# Designing a minibinder against NADPH-dependent 7-cyano-7-deazaguanine reductase

Target sequence: MARKTPPSPPERAKPATPPSAPGKELQAFPNPAPERDYLIHFDVPEFTCLCPLTGQPDFAHFKIDIVADRFCVETKSLKQYFWSYRNEGAFHEKVTNTIVSDIVKAIAPRYVRIHADWFVRGGIRTLVTVEHRQKGWKPAPKVDLPGA

Starting binder sequence: DEELRRLYAELQDYVHRAFSLPEGEESEKKQEKVRKHIHGYNSIGLTKENTRKLIELIKEVLQ

Modelled complex:
């Protein structure tokens, strides 16, 4: 009758087998250094989805900046997560905001910012920047380093 | 249109290949050429014929 306790993260996380296919599941692993604010930058030069009105492919260069709290995003799942959009119709503003919300749901970061640089469509280049900041978080002052 | 959707998927695959090239100056030049080709055709619309032409241009860049 007694049900055992659920396994610990990341032991409760399924084996990496499911991430070999596109899907909206973002996996997480424990932040190895939660005592400091450090920047994780993901460069996603090939994001693609479909125009919801015409069905034509849209492409974007995403630049994603994260300061993790307790968990980091597992990058293979992030790759499969982005790939899962390739056949979905989505407005530029909606998909950019949805991705931020999904990252917030998955890892509750101190900070996430996505800068989405959408390839020109109809003579207009659309740049969408979405930011989420954990309430009360203030970044440590940065050291200004030459040549960086 | 199933053929058009197939061409769109093929285009997405070749764009993926272009941006999966090893990091380096030559790859960056190829990627910039691909962006310019996409920009040119996205501005006028992706018919079956235009999509086939865009795919061929990307293939040439990736040779």
């Amino acid at each position: 009758m007694a049900r055992k306790t659920p396994p610990s993260p990341p032991e409760r996380a399924k084996p990496a087998t499911p991430p070999s296919a596109p899907g909206k599941e973002l996996q997480a692993f424990p932040n190895p250094a939660p005592e400091r604010d450090y920047l994780i930058h993901f460069d996603v030069p090939e994001f693609t989805c479909l125009c919801p009105l015409t069905g034509q492919p849209d492409f974007a260069h995403f630049k994603i900046d994260i300061v993790a709290d307790r968990f980091c995003v597992e990058t293979k799942s992030l790759k499969q997560y982005f790939w899962s959009y390739r056949n979905e119709g989505a407005f530029h503003e909606k998909v950019t905001n949805t991705i931020v919300s999904d990252i917030v749901k998955a890892i509750a970061p101190r900070y996430v910012r996505i800068h989405a640089d959408w390839f020109v469509r109809g003579g207009i280049r659309t740049l969408v920047t979405v930011e989420h900041r954990q309430k009360g978080w203030k970044p440590a002052p940065k050291v200004d380093l030459p040549g960086a | 249109d199933e053929e058009l959707r197939r061409l769109y998927a093929e285009l997405q695959d070749y764009v993926h290949r272009a941006f999966s090239l090893p990091e380096g100056e030559e790859s960056e030049k190829k990627q910039e050429k691909v962006r310019k080709h996409i920009h040119g055709y996205n501005s006028i619309g992706l018919t079956k014929e235009n999509t086939r032409k865009l795919i061929e241009l990307i293939k040439e860049v990736l040779q």

The site on the target, NADPH-dependent 7-cyano-7-deazaguanine reductase, lay mainly across strands and their adjoining loops. The target's P57, F59, F119 and V120 offered a nonpolar surface, accompanied by the polar T48 and the charged E46 and R86. The 63-residue minibinder met this site mostly with two helices. Helix 1 ran from the target's G55 and Q56, past F59 and R86, to P45 and E46, while helix 2 covered F59, F119 and V120. All structures and binding effects described here were computed, not measured.

1. The first variant combined Y8W in helix 1 with H39D in helix 2, and it came out ahead of the starting design in the prediction. Like the tyrosine before it, W8 lay against the target's G55, Q56 and P57, and D39 kept the histidine's contact with the target's V120. Elsewhere, the binder's N42 reached the target's R121, and the binder's R35 gained a salt bridge to the target's D117 while approaching the like-charged R125. A broader ring may cover the glycine and proline better, but neither change was tested alone. Both were carried forward in the running best.

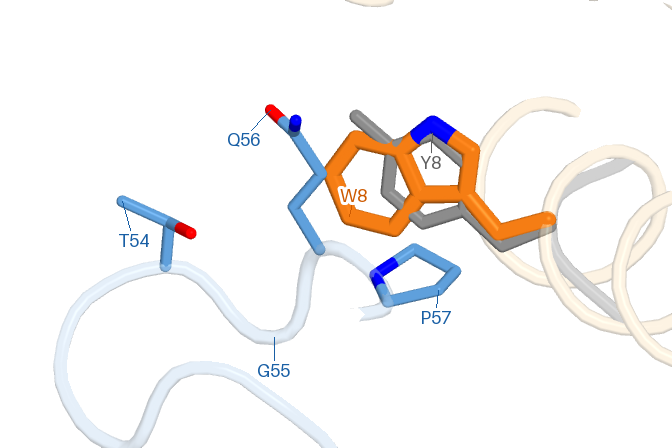
Y8W beside the target's G55, Q56 and P57, with the old binder laid onto the new pose, the old side chain in gray, the new one in orange and target residues in blue. Each close-up shows one of several predicted models, with close polar atoms joined by dashes; the text counts only contacts that most of the models share.

2. With Q12H in helix 1, predicted affinity fell below that of the running best. The glutamine had hydrogen-bonded to the target's T48 and the backbone of R86, while resting against P57, F59 and R86. Histidine still touched T48 and bonded to R86, but gave up the T48 hydrogen bond and the contacts with P57 and F59. The binder also lost the bond from its A9 backbone to R86 and the contact of its L11 with F59. A rigid ring probably could not reach all the partners that the flexible amide had served.

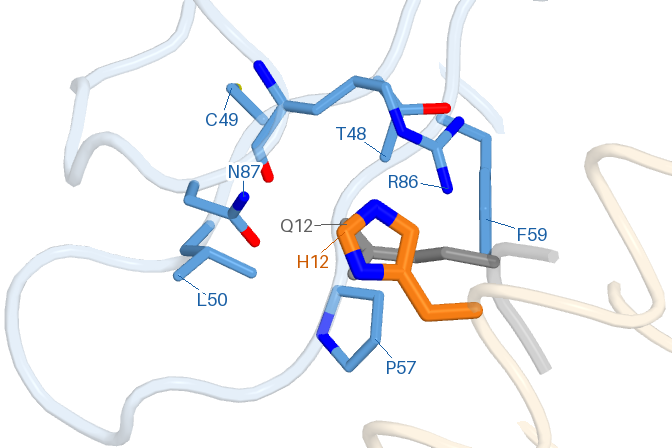
Q12H among the target's T48, P57, F59 and R86.

3. W8Q made the modelled interaction weaker. Where tryptophan had covered the target's G55, Q56 and P57, glutamine leaned only on P57 and formed a hydrogen bond to the backbone of G55. The backbone bond from the binder's A9 to the target's R86 also disappeared. The new hydrogen bond apparently did not repay the loss of a broad aromatic face, perhaps because a polar group must give up bonds to water to make one. W8 stayed.

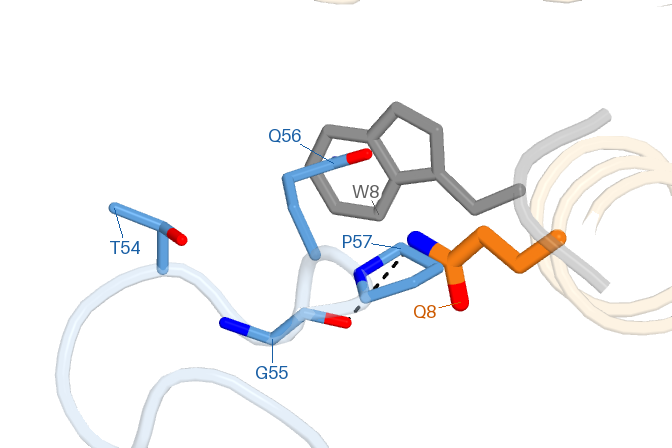
W8Q next to the target's T54, G55, Q56 and P57.

4. V15I in helix 1 and N42I in helix 2 together came out behind in the prediction. Binder position 15 touched the target's F59 with either side chain. At position 42, asparagine had bonded to the backbone of the target's V120 and touched R121, whereas isoleucine settled against F59 and F119. The binder's R35 lost its salt bridge to the target's D117, and the binder's I38 lost contact with F59. Trading a directional hydrogen bond for nonpolar bulk may have unsettled helix 2, although V15I could also have contributed.

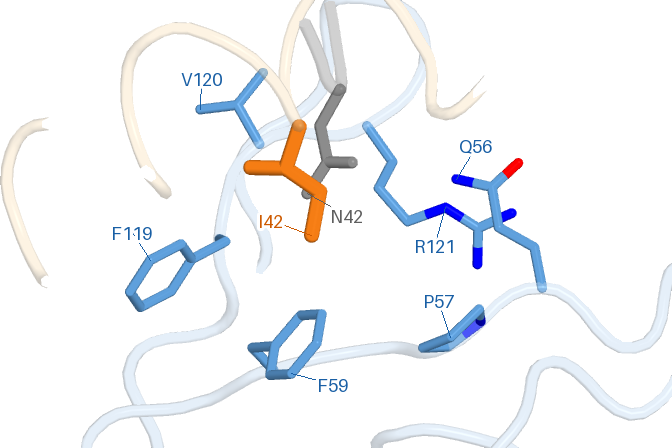
N42I with the target's F59, F119, V120 and R121.

5. When F19L in helix 1 was paired with R35L in helix 2, predicted affinity fell sharply. In the running best, the binder's F19 lay on the target's P45 and E46, and the binder's R35 paired with the target's D117 while resting on F119. The variant could not be placed reliably on the target, so its contacts were unknown. Leucine offers neither an aromatic face nor a positive charge, and either loss might have mattered.

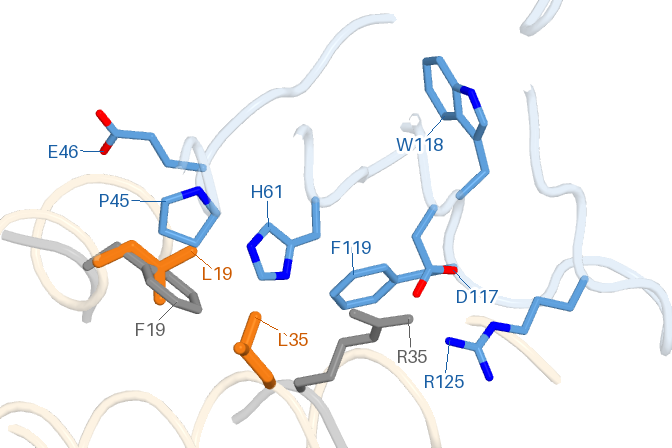
R35L and F19L with the target's P45, E46, D117, F119 and R125.

6. A variant carrying W8Q, R35F and D39Y came out far behind in the prediction. The replaced residues had met the target at G55 through P57, at D117 and F119, and at V120, respectively. No trustworthy arrangement of the complex emerged for their replacements. W8Q had already been unfavorable alone, and the larger setback here suggested an added cost from exchanging the charged residues of helix 2 for aromatic ones, without showing which exchange mattered.

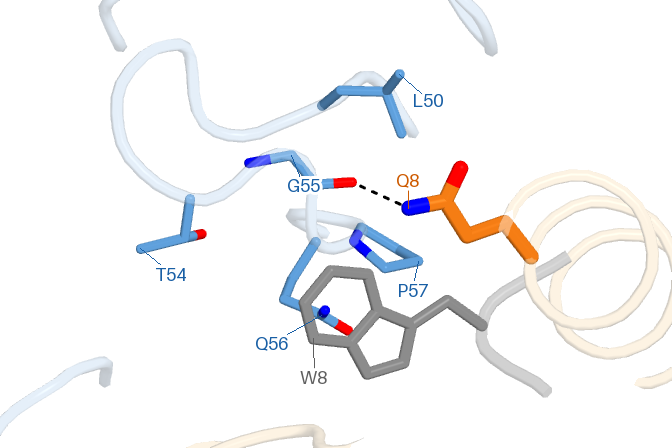
W8Q near the target's L50, G55, Q56 and P57.

7. Predicted affinity decreased with the neighboring helix 1 changes Q12W and D13Q. Tryptophan touched the target's T48 and R86, but lacked the glutamine's hydrogen bonds and its contacts with P57 and F59. The binder's D13 had formed a salt bridge with R86, whereas Q13 found no lasting partner. The binder's A9, L11 and N42 lost contacts as well. Both changes removed polar links to the same target arginine, which plausibly explained the result, though their shares could not be separated.

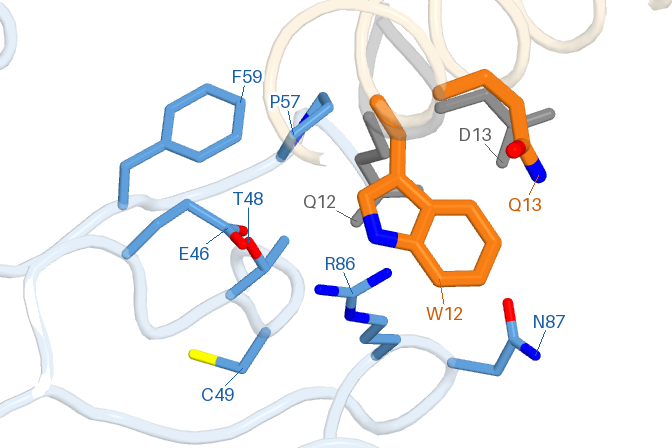
Q12W and D13Q beside the target's T48, P57, F59 and R86.

8. The next variant joined F19Y, D39F and L46H, and the modelled interaction got much weaker. Beforehand, the binder's F19 had touched the target's P45 and E46, its D39 the target's V120, and its loop residue L46 the target's Q56. The new complex was too uncertain for contacts to be read. Making nonpolar contact residues more polar and putting a bulky ring in place of a small acid were both possible causes. The running best remained the first variant.

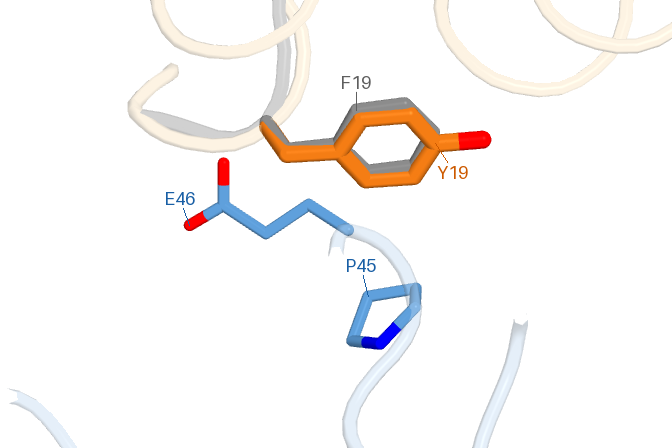
F19Y by the target's P45 and E46, with the variant laid onto the earlier design's pose.

9. After the single change R17F in helix 1, predicted affinity rose. Neither arginine nor phenylalanine held a steady contact with the target in this comparison, and the only difference elsewhere was that the binder's N42 stopped touching the target's R121. The change replaced a positive charge with a nonpolar ring near the target's proline-rich N-terminal stretch, but the contacts did not explain the gain. F17 joined W8 and D39 in the running best.

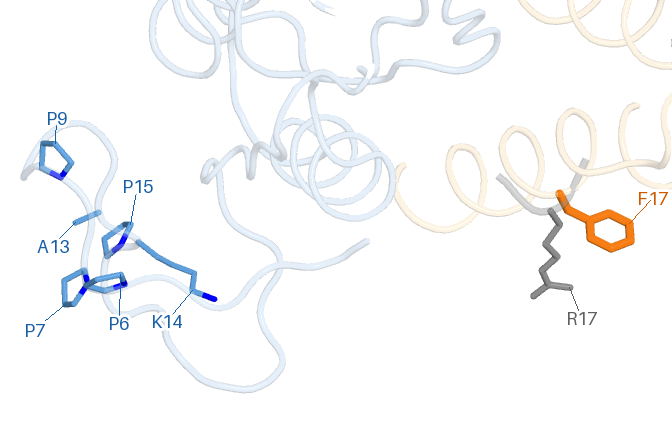
R17F with the target's P6, P7, P9, K14 and P15.

10. N42Y, in helix 2, came out far behind the new running best in the prediction. Tyrosine abandoned the asparagine's hydrogen bond to the backbone of the target's V120, bonding instead to the backbone of P57 and lying against P57 and F59. Meanwhile the binder's R35 lost its salt bridge to the target's D117, and the binder's Q12 no longer rested against the target's R86. As with isoleucine here, new contact with F59 came with losses elsewhere, suggesting that a small side chain bonded to V120 seated the binder better.

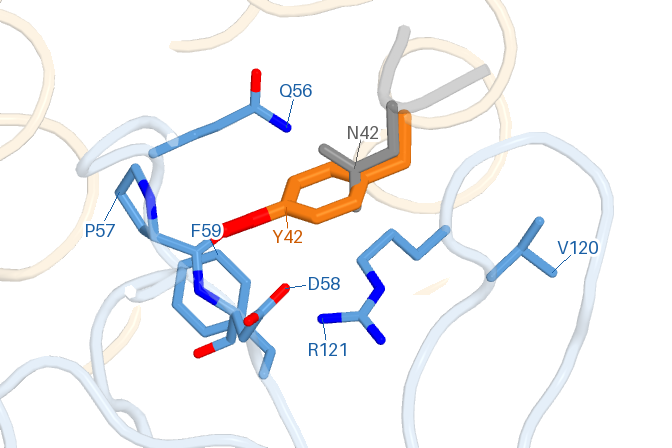
N42Y among the target's P57, F59, V120 and R121.

11. Q12D and H16K were introduced together in helix 1, and predicted affinity decreased greatly. The binder's Q12 had bonded to the target's T48 and the R86 backbone, and the binder's H16 had bonded to and rested on the target's E46. On charge alone, aspartate near R86 and lysine near E46 might seem well matched, yet the variant had no dependable position on the target. One possibility was that the shorter aspartate and longer lysine could not reproduce the original hydrogen-bond geometry.

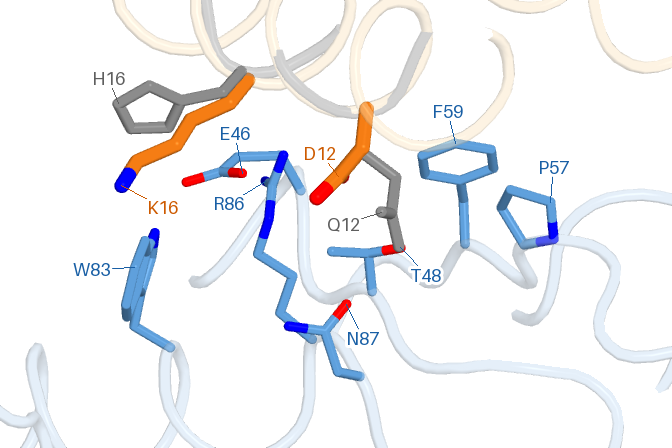
Q12D and H16K near the target's E46, T48 and R86, with the variant laid onto the earlier design's pose.

12. With L11F in helix 1 and R35Q in helix 2, the modelled interaction became far weaker. Phenylalanine kept the leucine's contact with the target's F59 and added P57. Glutamine stayed on the target's F119 and bonded to H61, but the salt bridge to D117 was gone. The binder's Q12 also lost its packing against the target's T48 and R86, as did the binder's I38 against F59. Crowding by the new ring, loss of the charge pair, or both could have been responsible.

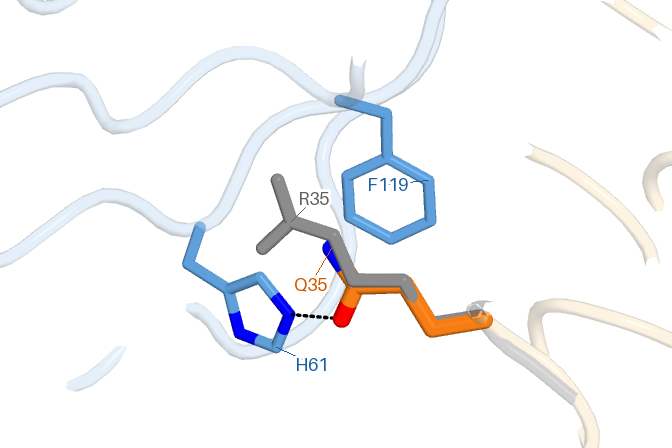
R35Q beside the target's H61 and F119, with the old binder laid onto the new pose.

13. R5E, near the start of helix 1, left predicted affinity about the same. The arginine had only grazed the target's G55, and the glutamate made no persistent contact. Even a charge reversal seemed to matter little at this edge of the interface, and the running best kept R5.

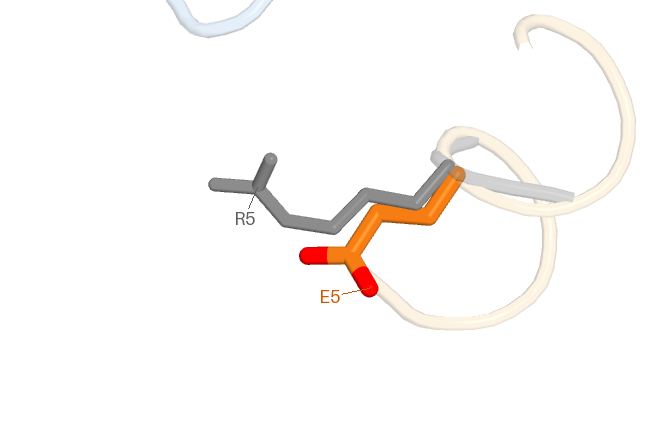
R5E, with the old binder laid onto the new pose and no target residue close enough to draw.

14. Predicted affinity fell when R35W was combined with N42E in helix 2. Tryptophan lay against the target's H61 and F119 but could not replace the arginine's salt bridge to D117. Glutamate lost the asparagine's bond to the backbone of the target's V120 and sat near D58, another negative charge. The binder's D39 also lost its packing on V120 and its bond to that residue's backbone. Aromatic contact apparently did not offset the missing polar links and possible repulsion, although neither change was isolated.

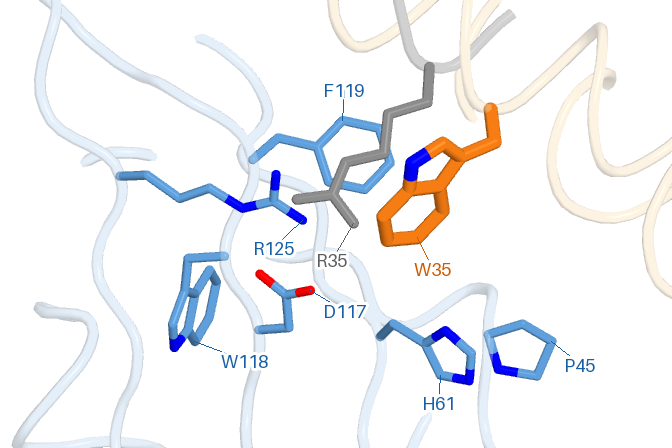
R35W with the target's H61, D117, F119 and R125.

15. I38V shortened a helix 2 side chain by one carbon, and the modelled interaction got stronger. Valine touched the target's F59 and F119, just as isoleucine had. The binder's F19 now also reached the target's H61 and F119, while the binder's Q12 lost its packing on the target's T48 and the binder's H16 its hydrogen bond to the target's E46. The smaller residue may have let the helices settle more favorably around the target's aromatic rings. V38 was carried forward.

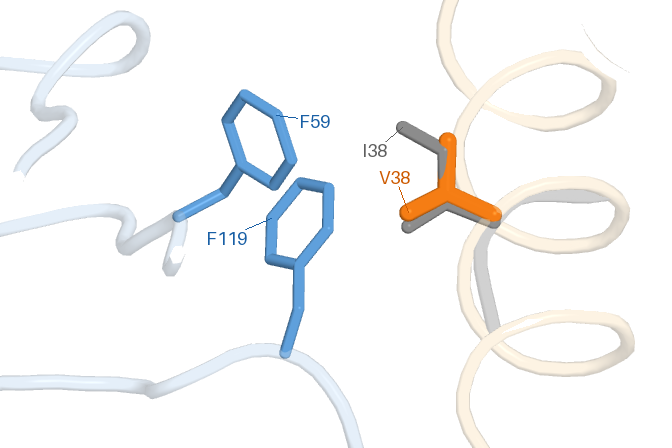
I38V against the target's F59 and F119, with the old binder laid onto the new pose.

16. D13Q, now made alone, came out behind in the prediction. The aspartate's salt bridge to the target's R86 gave way to a contact between glutamine and the target's W83. The binder's Q12 and H16 regained the contacts lost in the previous variant, but its A9 lost the backbone bond to R86, its Q12 the packing on R86, and its F19 the contact with the target's H61. The negative charge probably helped hold the target's arginine where neighboring binder residues could also engage it.

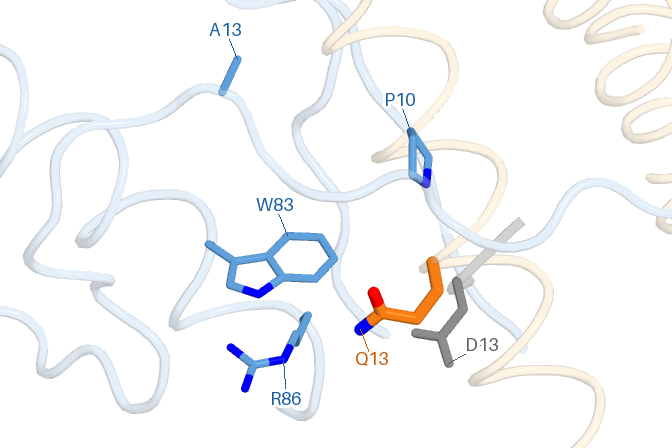
D13Q near the target's W83 and R86.

17. The modelled interaction was essentially unchanged by A9G in helix 1. Alanine and glycine both hydrogen-bonded to the target's R86 through the binder's backbone. That bond needs no side chain, which likely explained why removing the methyl group was tolerated. The running best retained A9.

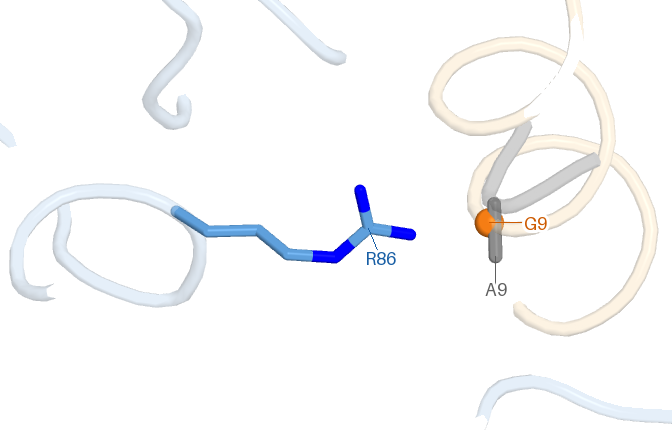
A9G beside the target's R86.

18. L21V, in the loop following helix 1, came out roughly level with the running best in the prediction. Neither leucine nor valine engaged the target consistently, so this modest nonpolar exchange presumably had little to disturb. It was not kept.

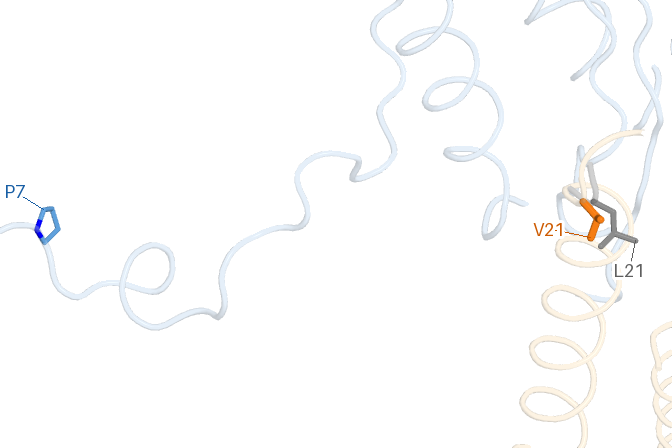
L21V with the target's P7.

19. With G24S in the same loop and K33E and G40Y in helix 2, predicted affinity increased. None of these positions had a stable target contact before or after. Elsewhere, the binder's Q12 regained its packing on the target's T48 and added a hydrogen bond to R86, while the binder's L11 left the target's F59. An indirect effect was plausible, since replacing glycine can stiffen a chain and K33E shifts the binder's charge, but no single change could be credited. All three were kept.

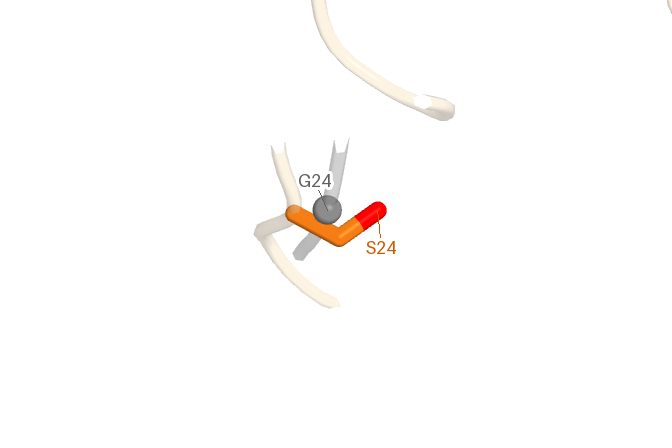
G24S, with no target residue near enough to be drawn.

That last variant was the best overall and came out far ahead of the starting design in the prediction, with a confidently modelled interface. It carried Y8W, R17F, G24S, K33E, I38V, H39D and G40Y.

Final binder sequence: DEELRRLWAELQDYVHFAFSLPESEESEKKQEEVRKHVDYYNSIGLTKENTRKLIELIKEVLQ

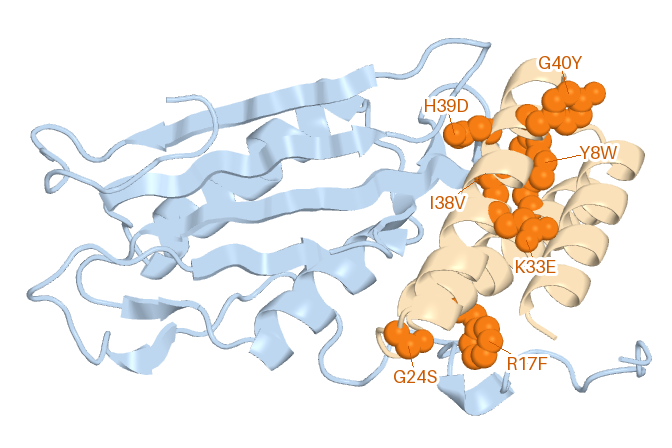
The whole final complex, with the target in pale blue, the binder in pale orange and the side chains that differ from the start as orange spheres.

On the binder's helix 1, the predictions favored a broad aromatic residue at position 8 over the target's G55, Q56 and P57. They favored glutamine at 12, bonding to the target's T48 and R86, and aspartate at 13, pairing with R86. The binder's V15, H16 and F19 continued this face across the target's F59, E46, P45, H61 and F119, though none was varied alone. Phenylalanine was preferred to arginine at 17. In the final model it lay on the target's P9 and P10, while the binder's Y14 touched P9 and its D13 also paired with the target's K14.

On helix 2, the predictions favored a compact nonpolar valine at 38 against the target's F59 and F119, and asparagine at 42 bonded to the backbone of the target's V120. The binder's D39 bonded to that backbone too, although its own contribution was never isolated. Arginine appeared to suit position 35, pairing with the target's D117 despite the nearby R125. Every variant that replaced it fell behind in the prediction, but each also carried other changes.

The predictions argued against removing the ring at binder position 8, putting a ring at 12 or 42, and neutralizing 13, while the changes tried at 5, 9 and 21 made little difference. Overall, they favored covering the target's nonpolar surface without adding bulk around its F59, and keeping the polar links to its T48, R86, D117 and V120.